# Shaping a nanobody interface against a bacterial DUF302 protein

The target was a bacterial protein containing a DUF302 domain. The nanobody's site ran along one face of a helix and extended to a neighbouring strand and the target's C-terminus. Every structure and outcome here was a computer model's prediction, not a measurement.

Target sequence: MTLGAYGQPRYGITKTLDGVSMDQAVAAVTQALAAEGFGILSEIDVQSTLKQKIDVSIGGYRILGACSPALAHQALSAEPGIGLLMPCNVVVAEEPEGIVVSIVDPVALFEPLRRDDLREFAEQVRGQLTRAMDTL

Starting nanobody: DVQLVESGGGLVQAGGSLRLSCAASGFTLSEYDTYWGRQAPGKGREWVSGITGKDGSIAYASSVKGRFTISRDNAKNTLYLQMNNLKPEDTALYYCAKIGPPNIVEIYWGQGTQVTVSS

A model of the two together, with the target as the first chain:
Amino acid sequence: MTLGAYGQPRYGITKTLDGVSMDQAVAAVTQALAAEGFGILSEIDVQSTLKQKIDVSIGGYRILGACSPALAHQALSAEPGIGLLMPCNVVVAEEPEGIVVSIVDPVALFEPLRRDDLREFAEQVRGQLTRAMDTL
Amino acid sequence: DVQLVESGGGLVQAGGSLRLSCAASGFTLSEYDTYWGRQAPGKGREWVSGITGKDGSIAYASSVKGRFTISRDNAKNTLYLQMNNLKPEDTALYYCAKIGPPNIVEIYWGQGTQVTVSS
């Protein structure tokens, strides 16, 4: 593996799952997010892309774009430019200790906007994402 | 039209078992991600267990792993949840759900079946 350890990024909510495959972890987080009203709109297979495009081998690394349409509409109505900070990215990555599942912390992501209404919104979304992660 | 009809709930003593069924119509179970969720009174929805459409991969919430088993019968288009060693904390309305196609955020769920675990 050519990457360093994933860590505990301050801009994410991160958990390592033991005893599951990459596909099982993707399924688990997808279904946990669905229970909170989030669907997966996009998926990037970074491992395959790096191997195919630049002949670099890394462990499994998937990026999922999660979206709740009602929450997306609320955010876009408040700030159309907020699309630069969406959808909510989810990382599922292989490490020696297990499978990392990491979701962006919207409170950290939206903090530079310095808007109280968006901070309150981000706290609500973080609550939903934390509940989903806690079921894993 | 997509329909999901749950059955098999009831009152059971702690330590007991129940088997829930979810009869699906309007879509083929093996083609979509499907899952069981639950909602206890005054609480939000909680994912319990699911099966992917793509390759049949199964996942469980940590709170039920080792006690609950999800399965499906594709010929009957029915999803099952075998619940063993039930605890009062498992008391909830249990529902099955279907996740829509990729790039469309649609989630379908049934009316649910009540499970009550008495101590």

Numbering is sequential along each chain, and residues belong to the nanobody unless labelled as the target's. Each mutant was built on and compared with the best design so far, called the reference.

At the start, Y35, W47 and I99 gathered around target Q31 on the helix, while CDR2 lay near target D23 and A27. CDR3 reached the strand at target G39 and L41, and framework residues A61 and S62 met target T135.

## The helix face and the neighbouring strand

The first change, I99T, altered a CDR3 isoleucine that rested against target Q31 and A34. By the model, the mutant was less likely to bind, so the starting design remained the reference. Threonine made no lasting contact, probably because it was too short and polar to cover this patch of helix.

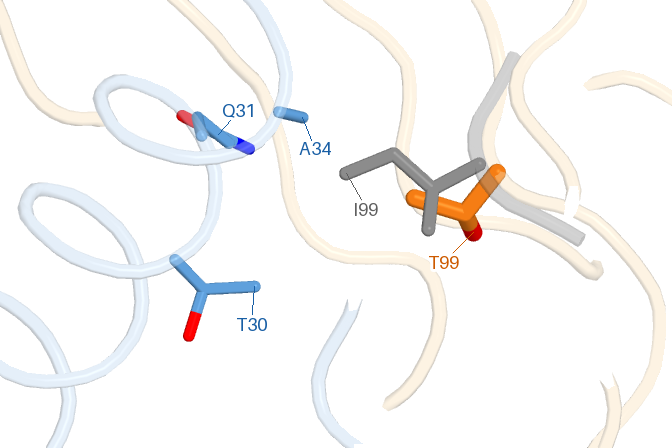
I99T beside target Q31 and A34, with the old side chain gray, the new one orange and target residues blue. Only one of the repeated predictions is pictured each time, with dashes for its possible hydrogen bonds; the text goes by what most predictions agree on, which may be fewer bonds.

N103D put a negative charge on a CDR3 residue that grazed target I40 and L41. Predicted binding became less likely, and the change was dropped. Aspartate only brushed target L41. Holding a charge beside hydrophobic residues, without a partner to replace lost water, may have been costly.

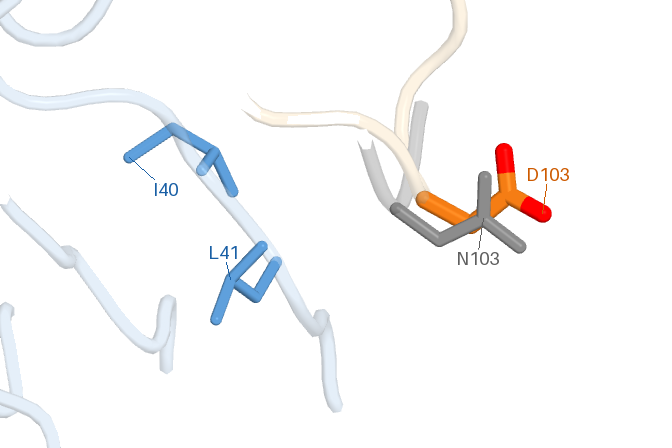
N103D near target I40 and L41.

N103Y/V105I changed the same asparagine along with V105, which sat against target G39, L41 and P69. The model found this mutant about as likely to bind, and the reference stayed. Y103 lay against target L41 and S42, and I105 added target C67, but T52 lost target A27. Gains on the strand may have been offset on the helix.

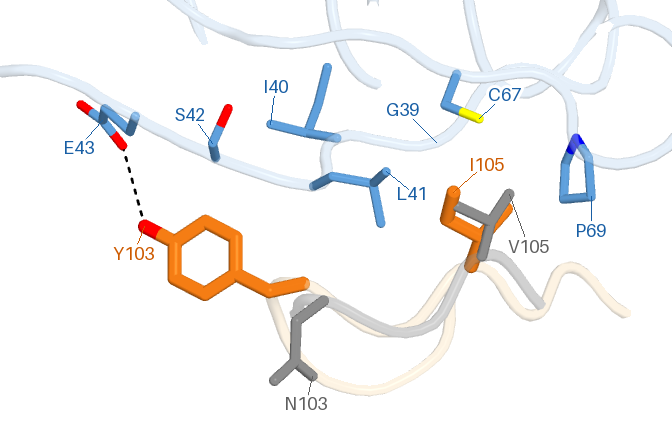
N103Y and V105I with target L41, S42, C67 and P69.

D33L/I51H/T52L spanned CDR1 and CDR2. D33 had skimmed target T30 and Q31, I51 had just reached target Q31, and T52 had leaned on target A27. The mutant was far less likely to bind, by the model, and was discarded. It could not be placed reliably on the target, leaving no contacts to show which change was responsible.

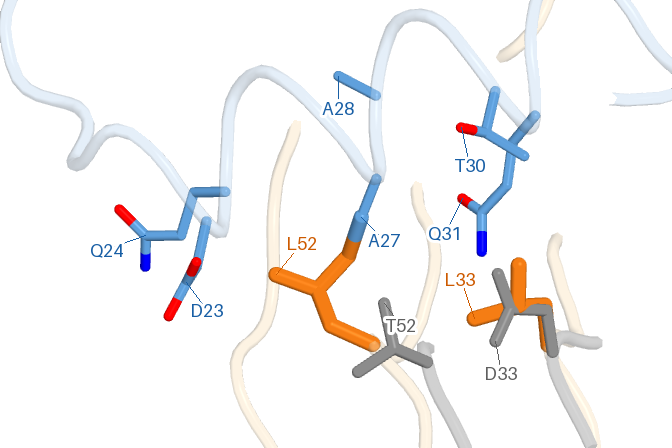
D33L and T52L near target A27, T30 and Q31.

## CDR3 at the end of the helix

I107Q replaced a CDR3 isoleucine that touched target A34 and G37, where the helix gave way to a loop. The model judged the mutant more likely to bind, and it became the reference. Glutamine stayed against target A34 and also formed a hydrogen bond to its backbone. Carbonyls at the end of a helix often lack partners within it, so an amide donor plausibly suited this spot.

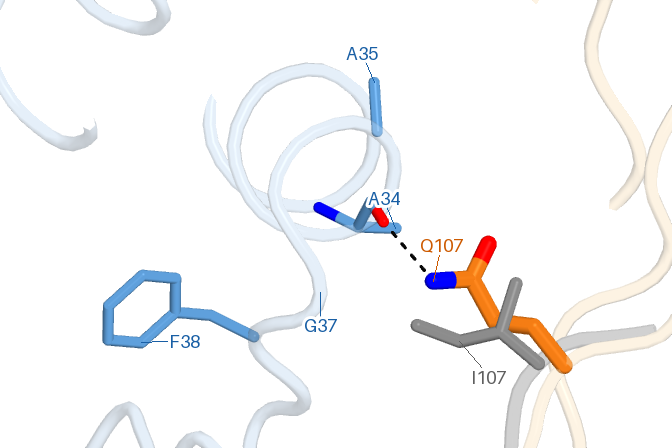
I107Q beside target A34, A35 and G37.

I99F put an aromatic ring in place of the isoleucine on target Q31 and A34. Binding became far less likely in the prediction, and I99 was retained. No dependable bound arrangement emerged. Together with the threonine result, this suggested a snug space that isoleucine filled and phenylalanine overcrowded.

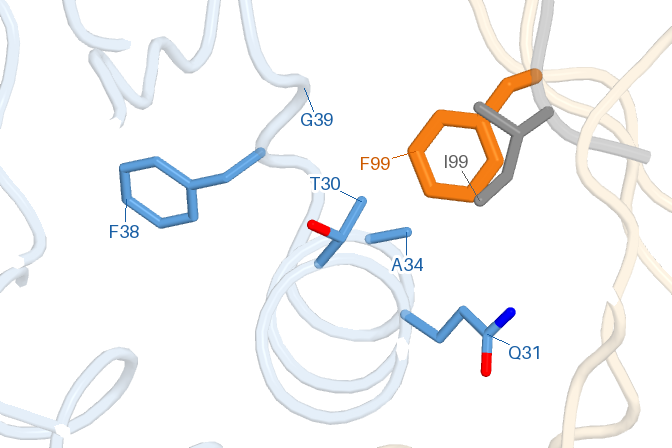
I99F with target Q31, A34 and F38.

E31D/N103G shortened a CDR1 residue with no regular target contact and removed the side chain that now grazed only target L41. The modelled likelihood of binding hardly moved, and neither change was kept. G103 formed a backbone hydrogen bond with the backbone of target I40. Glycine may have let the loop approach the strand, but the new bond brought no evident net gain.

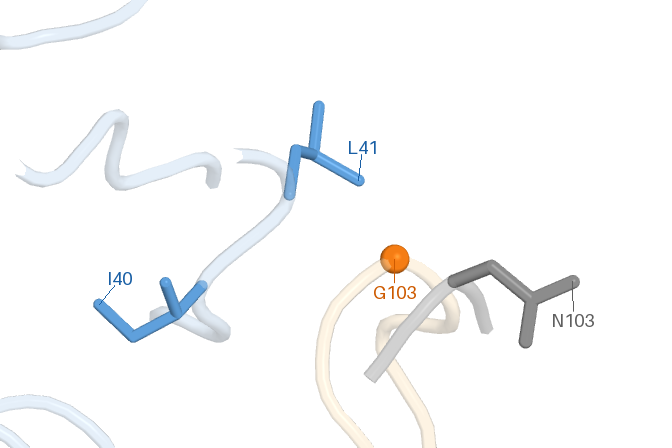
N103G alongside target I40 and L41.

Q107V exchanged the glutamine bonded to target A34 for a small hydrophobic residue. This mutant was less likely to bind, by the model, so Q107 stayed. Valine still touched target A34, but its side chain could not donate a hydrogen bond, supporting the idea that the bond mattered.

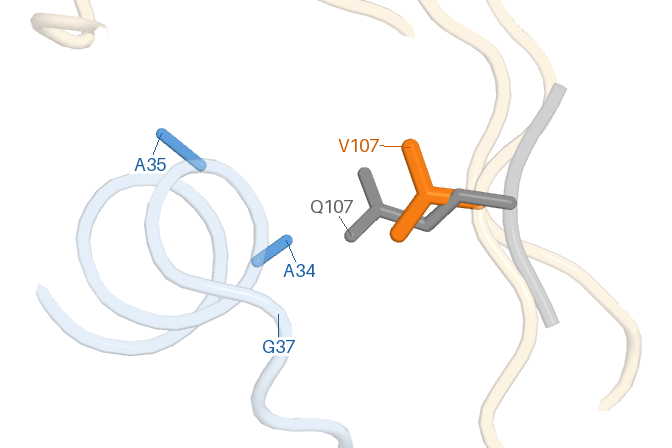
Q107V beside target A34, A35 and G37.

E31D/V105L/Q107V altered the noncontacting E31, the valine on target G39, L41 and P69, and the glutamine on target A34. The model rated it less likely to bind, and it was set aside. L105 added target C67, and the I58 backbone gained a hydrogen bond to target Q24, but V107 scarcely reached target A34. The gains apparently did not make up for losing glutamine.

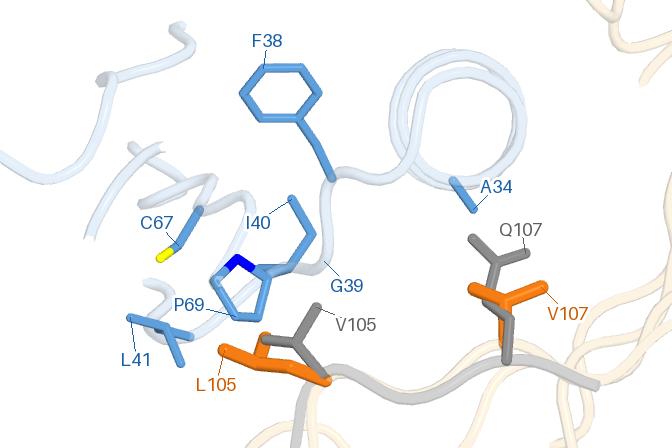
V105L and Q107V with target A34, L41, C67 and P69.

## CDR1 and CDR2 along the helix

Y35T/I51T/N103L changed all three loops. Y35 had covered target Q31, A34 and A35, while I51 and N103 had lightly touched target Q31 and L41, respectively. Binding was predicted to be less likely, and the reference held. The T51 backbone bonded to target Q31 and L103 settled on target L41, but T35 reached only target Q31. Losing the ring's cover over the alanines was a plausible cause, although that change was not tested alone.

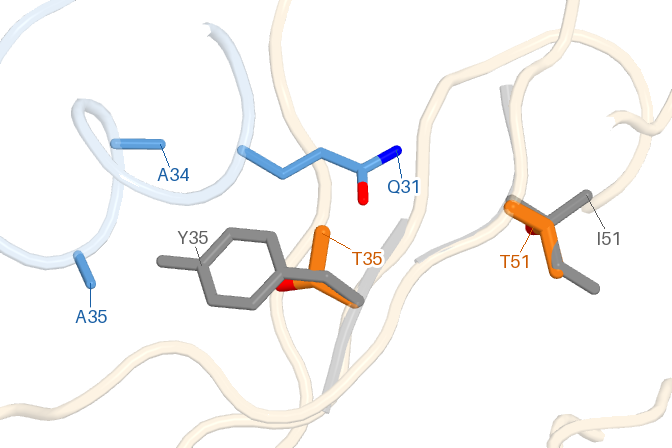
Y35T and I51T near target Q31, A34 and A35.

D55K/Q107I reversed a CDR2 negative charge close to target D23 and replaced the glutamine bonded to target A34. By the model, the mutant was about as likely to bind as the reference, which was kept. K55 met target D23 in a salt bridge, while I107 touched target A34 and G37 without the hydrogen bond. Since isoleucine had already fared worse than glutamine there, a helpful charge pair may have balanced that loss.

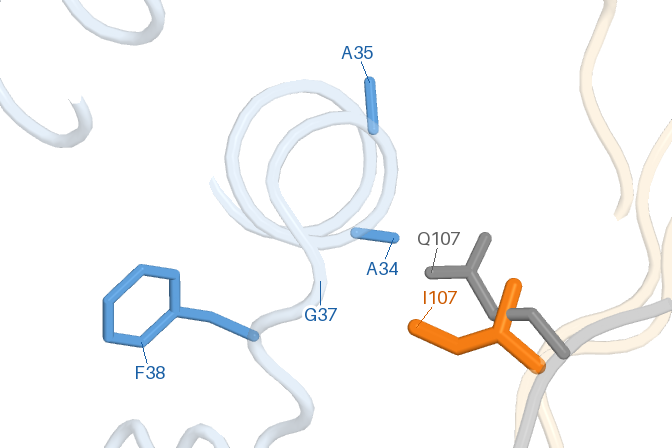
Q107I beside target A34, A35 and G37.

Y35G/V105W removed the tyrosine lying across target Q31, A34 and A35 and enlarged the valine on target G39, L41 and P69. The pair made modelled binding far less likely and was rejected. G35 hardly met target Q31, I99 lost its contact with that residue, and Q107 lost its bond to target A34. W105 lay against target L41, C67 and P69, bonding to the backbone of target C67. New contacts also arose from T34, Q107 and W109 to target Q31, F38 and A35, respectively. The interface seemed to have shifted without making up for the missing tyrosine.

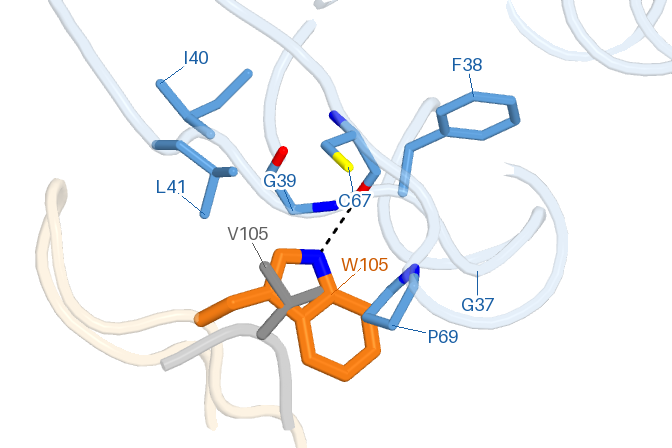
V105W among target G39, L41, C67 and P69.

## The hydrophobic patch under CDR3

V105Y, on its own, replaced the valine contacting target G39, L41 and P69. The model saw little difference in the likelihood of binding, and valine remained. Tyrosine gained target C67 but gave up target G39, perhaps an even trade. The patch could evidently accommodate a ring.

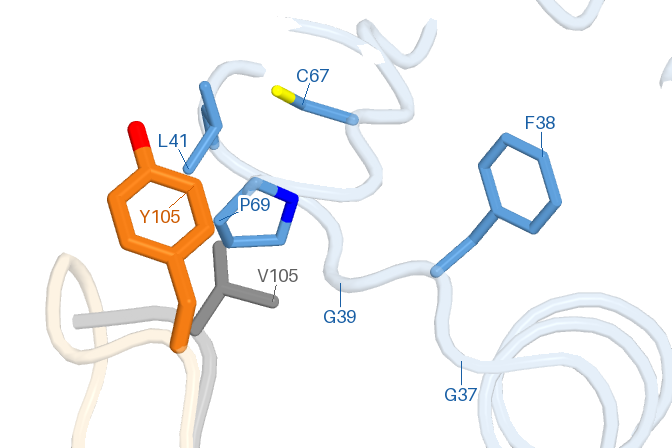
V105Y with target G39, L41, C67 and P69.

G50N/P102L/V105L changed a CDR2 glycine whose backbone bonded to target Q31, a CDR3 proline without a stable contact, and the valine on the patch. This mutant came out far less likely to bind in the model and was dropped. Its position on the target was too uncertain to read contacts from. L105 had been accommodated before, so suspicion fell on crowding at position 50 or an altered loop shape at 102.

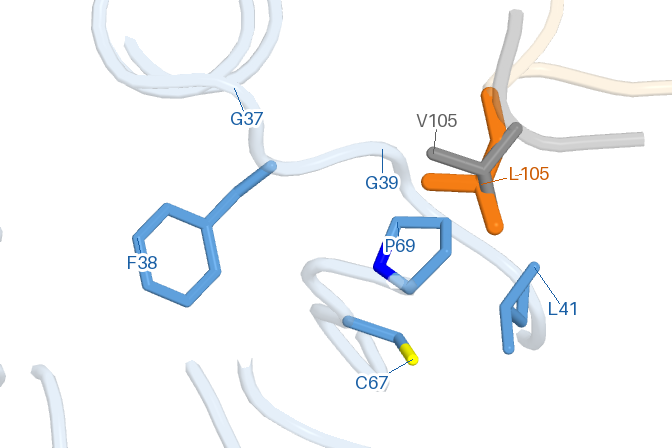
V105L near target G39, L41, C67 and P69.

L29F/N103G/V105F combined changes to a CDR1 leucine with no persistent contact, the asparagine grazing target L41, and the valine on target G39, L41 and P69. The result was more likely to bind, by the model, and all three changes entered the reference. F105 kept valine's contacts and added target C67, G103 bonded to the backbone of target I40, and F29 made no lasting contact. Fuller hydrophobic cover may have worked together with the backbone pairing, but no single change could be credited.

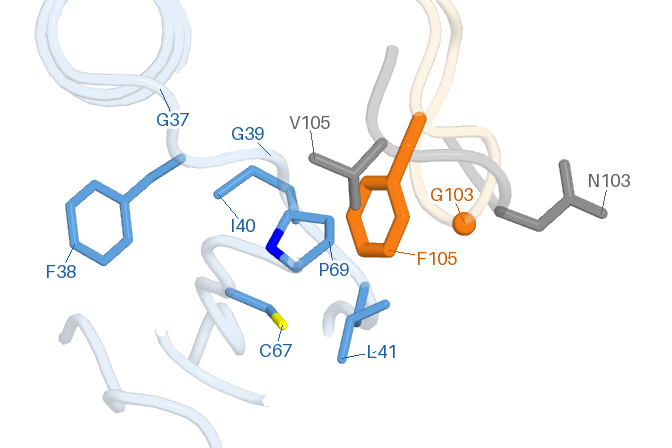
N103G and V105F with target G39, I40, L41, C67 and P69.

## The edges of the interface

D55R/S57T altered the CDR2 aspartate near the like charge of target D23 and a serine with no consistent contact. Predicted binding grew more likely, making this mutant the reference. R55 formed a salt bridge with target D23, and T57 rested on target D23 and Q24. Turning repulsion into attraction probably helped, as might threonine's extra methyl group, though their effects were not separated.

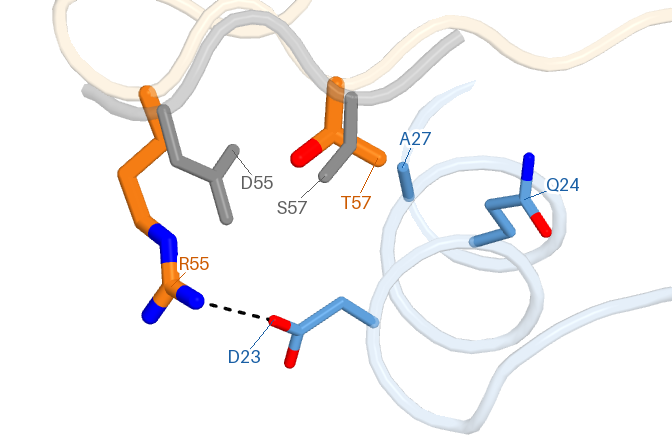
D55R and S57T beside target D23, Q24 and A27.

R55D/P102I replaced the arginine paired with target D23 and the proline that now brushed target I40. The model left the likelihood of binding essentially unchanged, and the reference stood. D55 again faced the negative charge of target D23, while I102 lay along target I40, L41 and S42. Added packing on the strand may have compensated for the lost salt bridge.

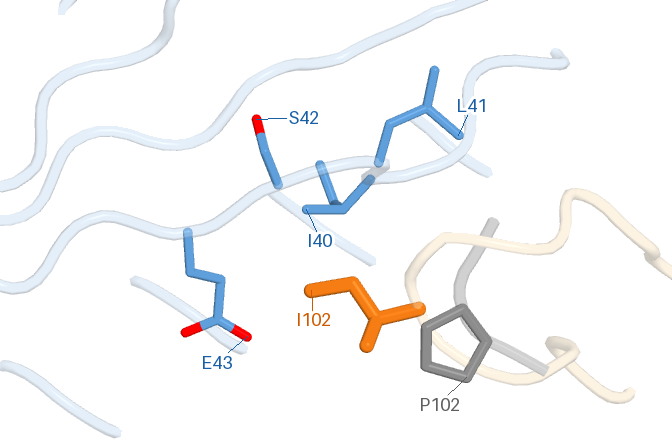
P102I alongside target I40, L41 and S42.

## The whole interface

The best design carried L29F/D55R/S57T/N103G/V105F/I107Q. By the model, it was far more likely to bind than the starting nanobody, and its interface was predicted with confidence.

Final nanobody: DVQLVESGGGLVQAGGSLRLSCAASGFTFSEYDTYWGRQAPGKGREWVSGITGKRGTIAYASSVKGRFTISRDNAKNTLYLQMNNLKPEDTALYYCAKIGPPGIFEQYWGQGTQVTVSS

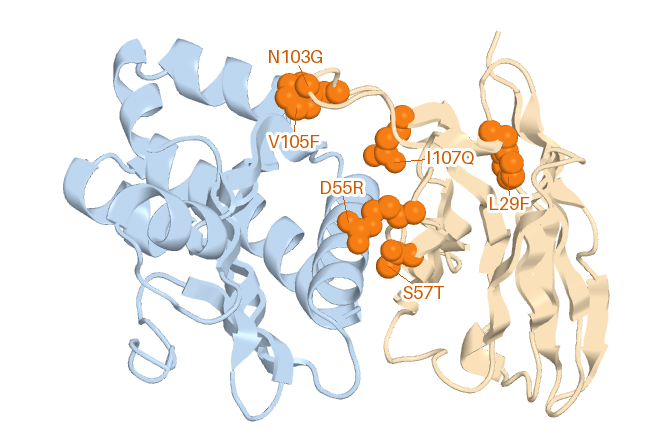
The final complex, with the target pale blue, the nanobody pale orange and side chains that differ from the start as orange spheres.

The predictions favored preserving the core on the target helix: an aromatic Y35 over target Q31, A34 and A35, and a medium-sized hydrophobic I99 beside it. W47 and the G50 backbone supplied hydrogen bonds to target Q31, while A61 and S62 met the target's C-terminus, although none of these was tested individually.

Around that core, they favored glutamine at 107 to bond with the backbone of target A34. As parts of combined changes, they also favored phenylalanine at 105 over target G39, L41, C67 and P69, glycine at 103 against the strand, and a positive residue at 55 with threonine at 57 near target D23.

They argued against threonine or phenylalanine at 99, a negative charge at 103, and aliphatic side chains at 107. Mutants that shrank Y35 or replaced G50 or T52 also fared poorly, always in company with other changes. Extra contacts did not improve predicted binding when they came with losses on the helix.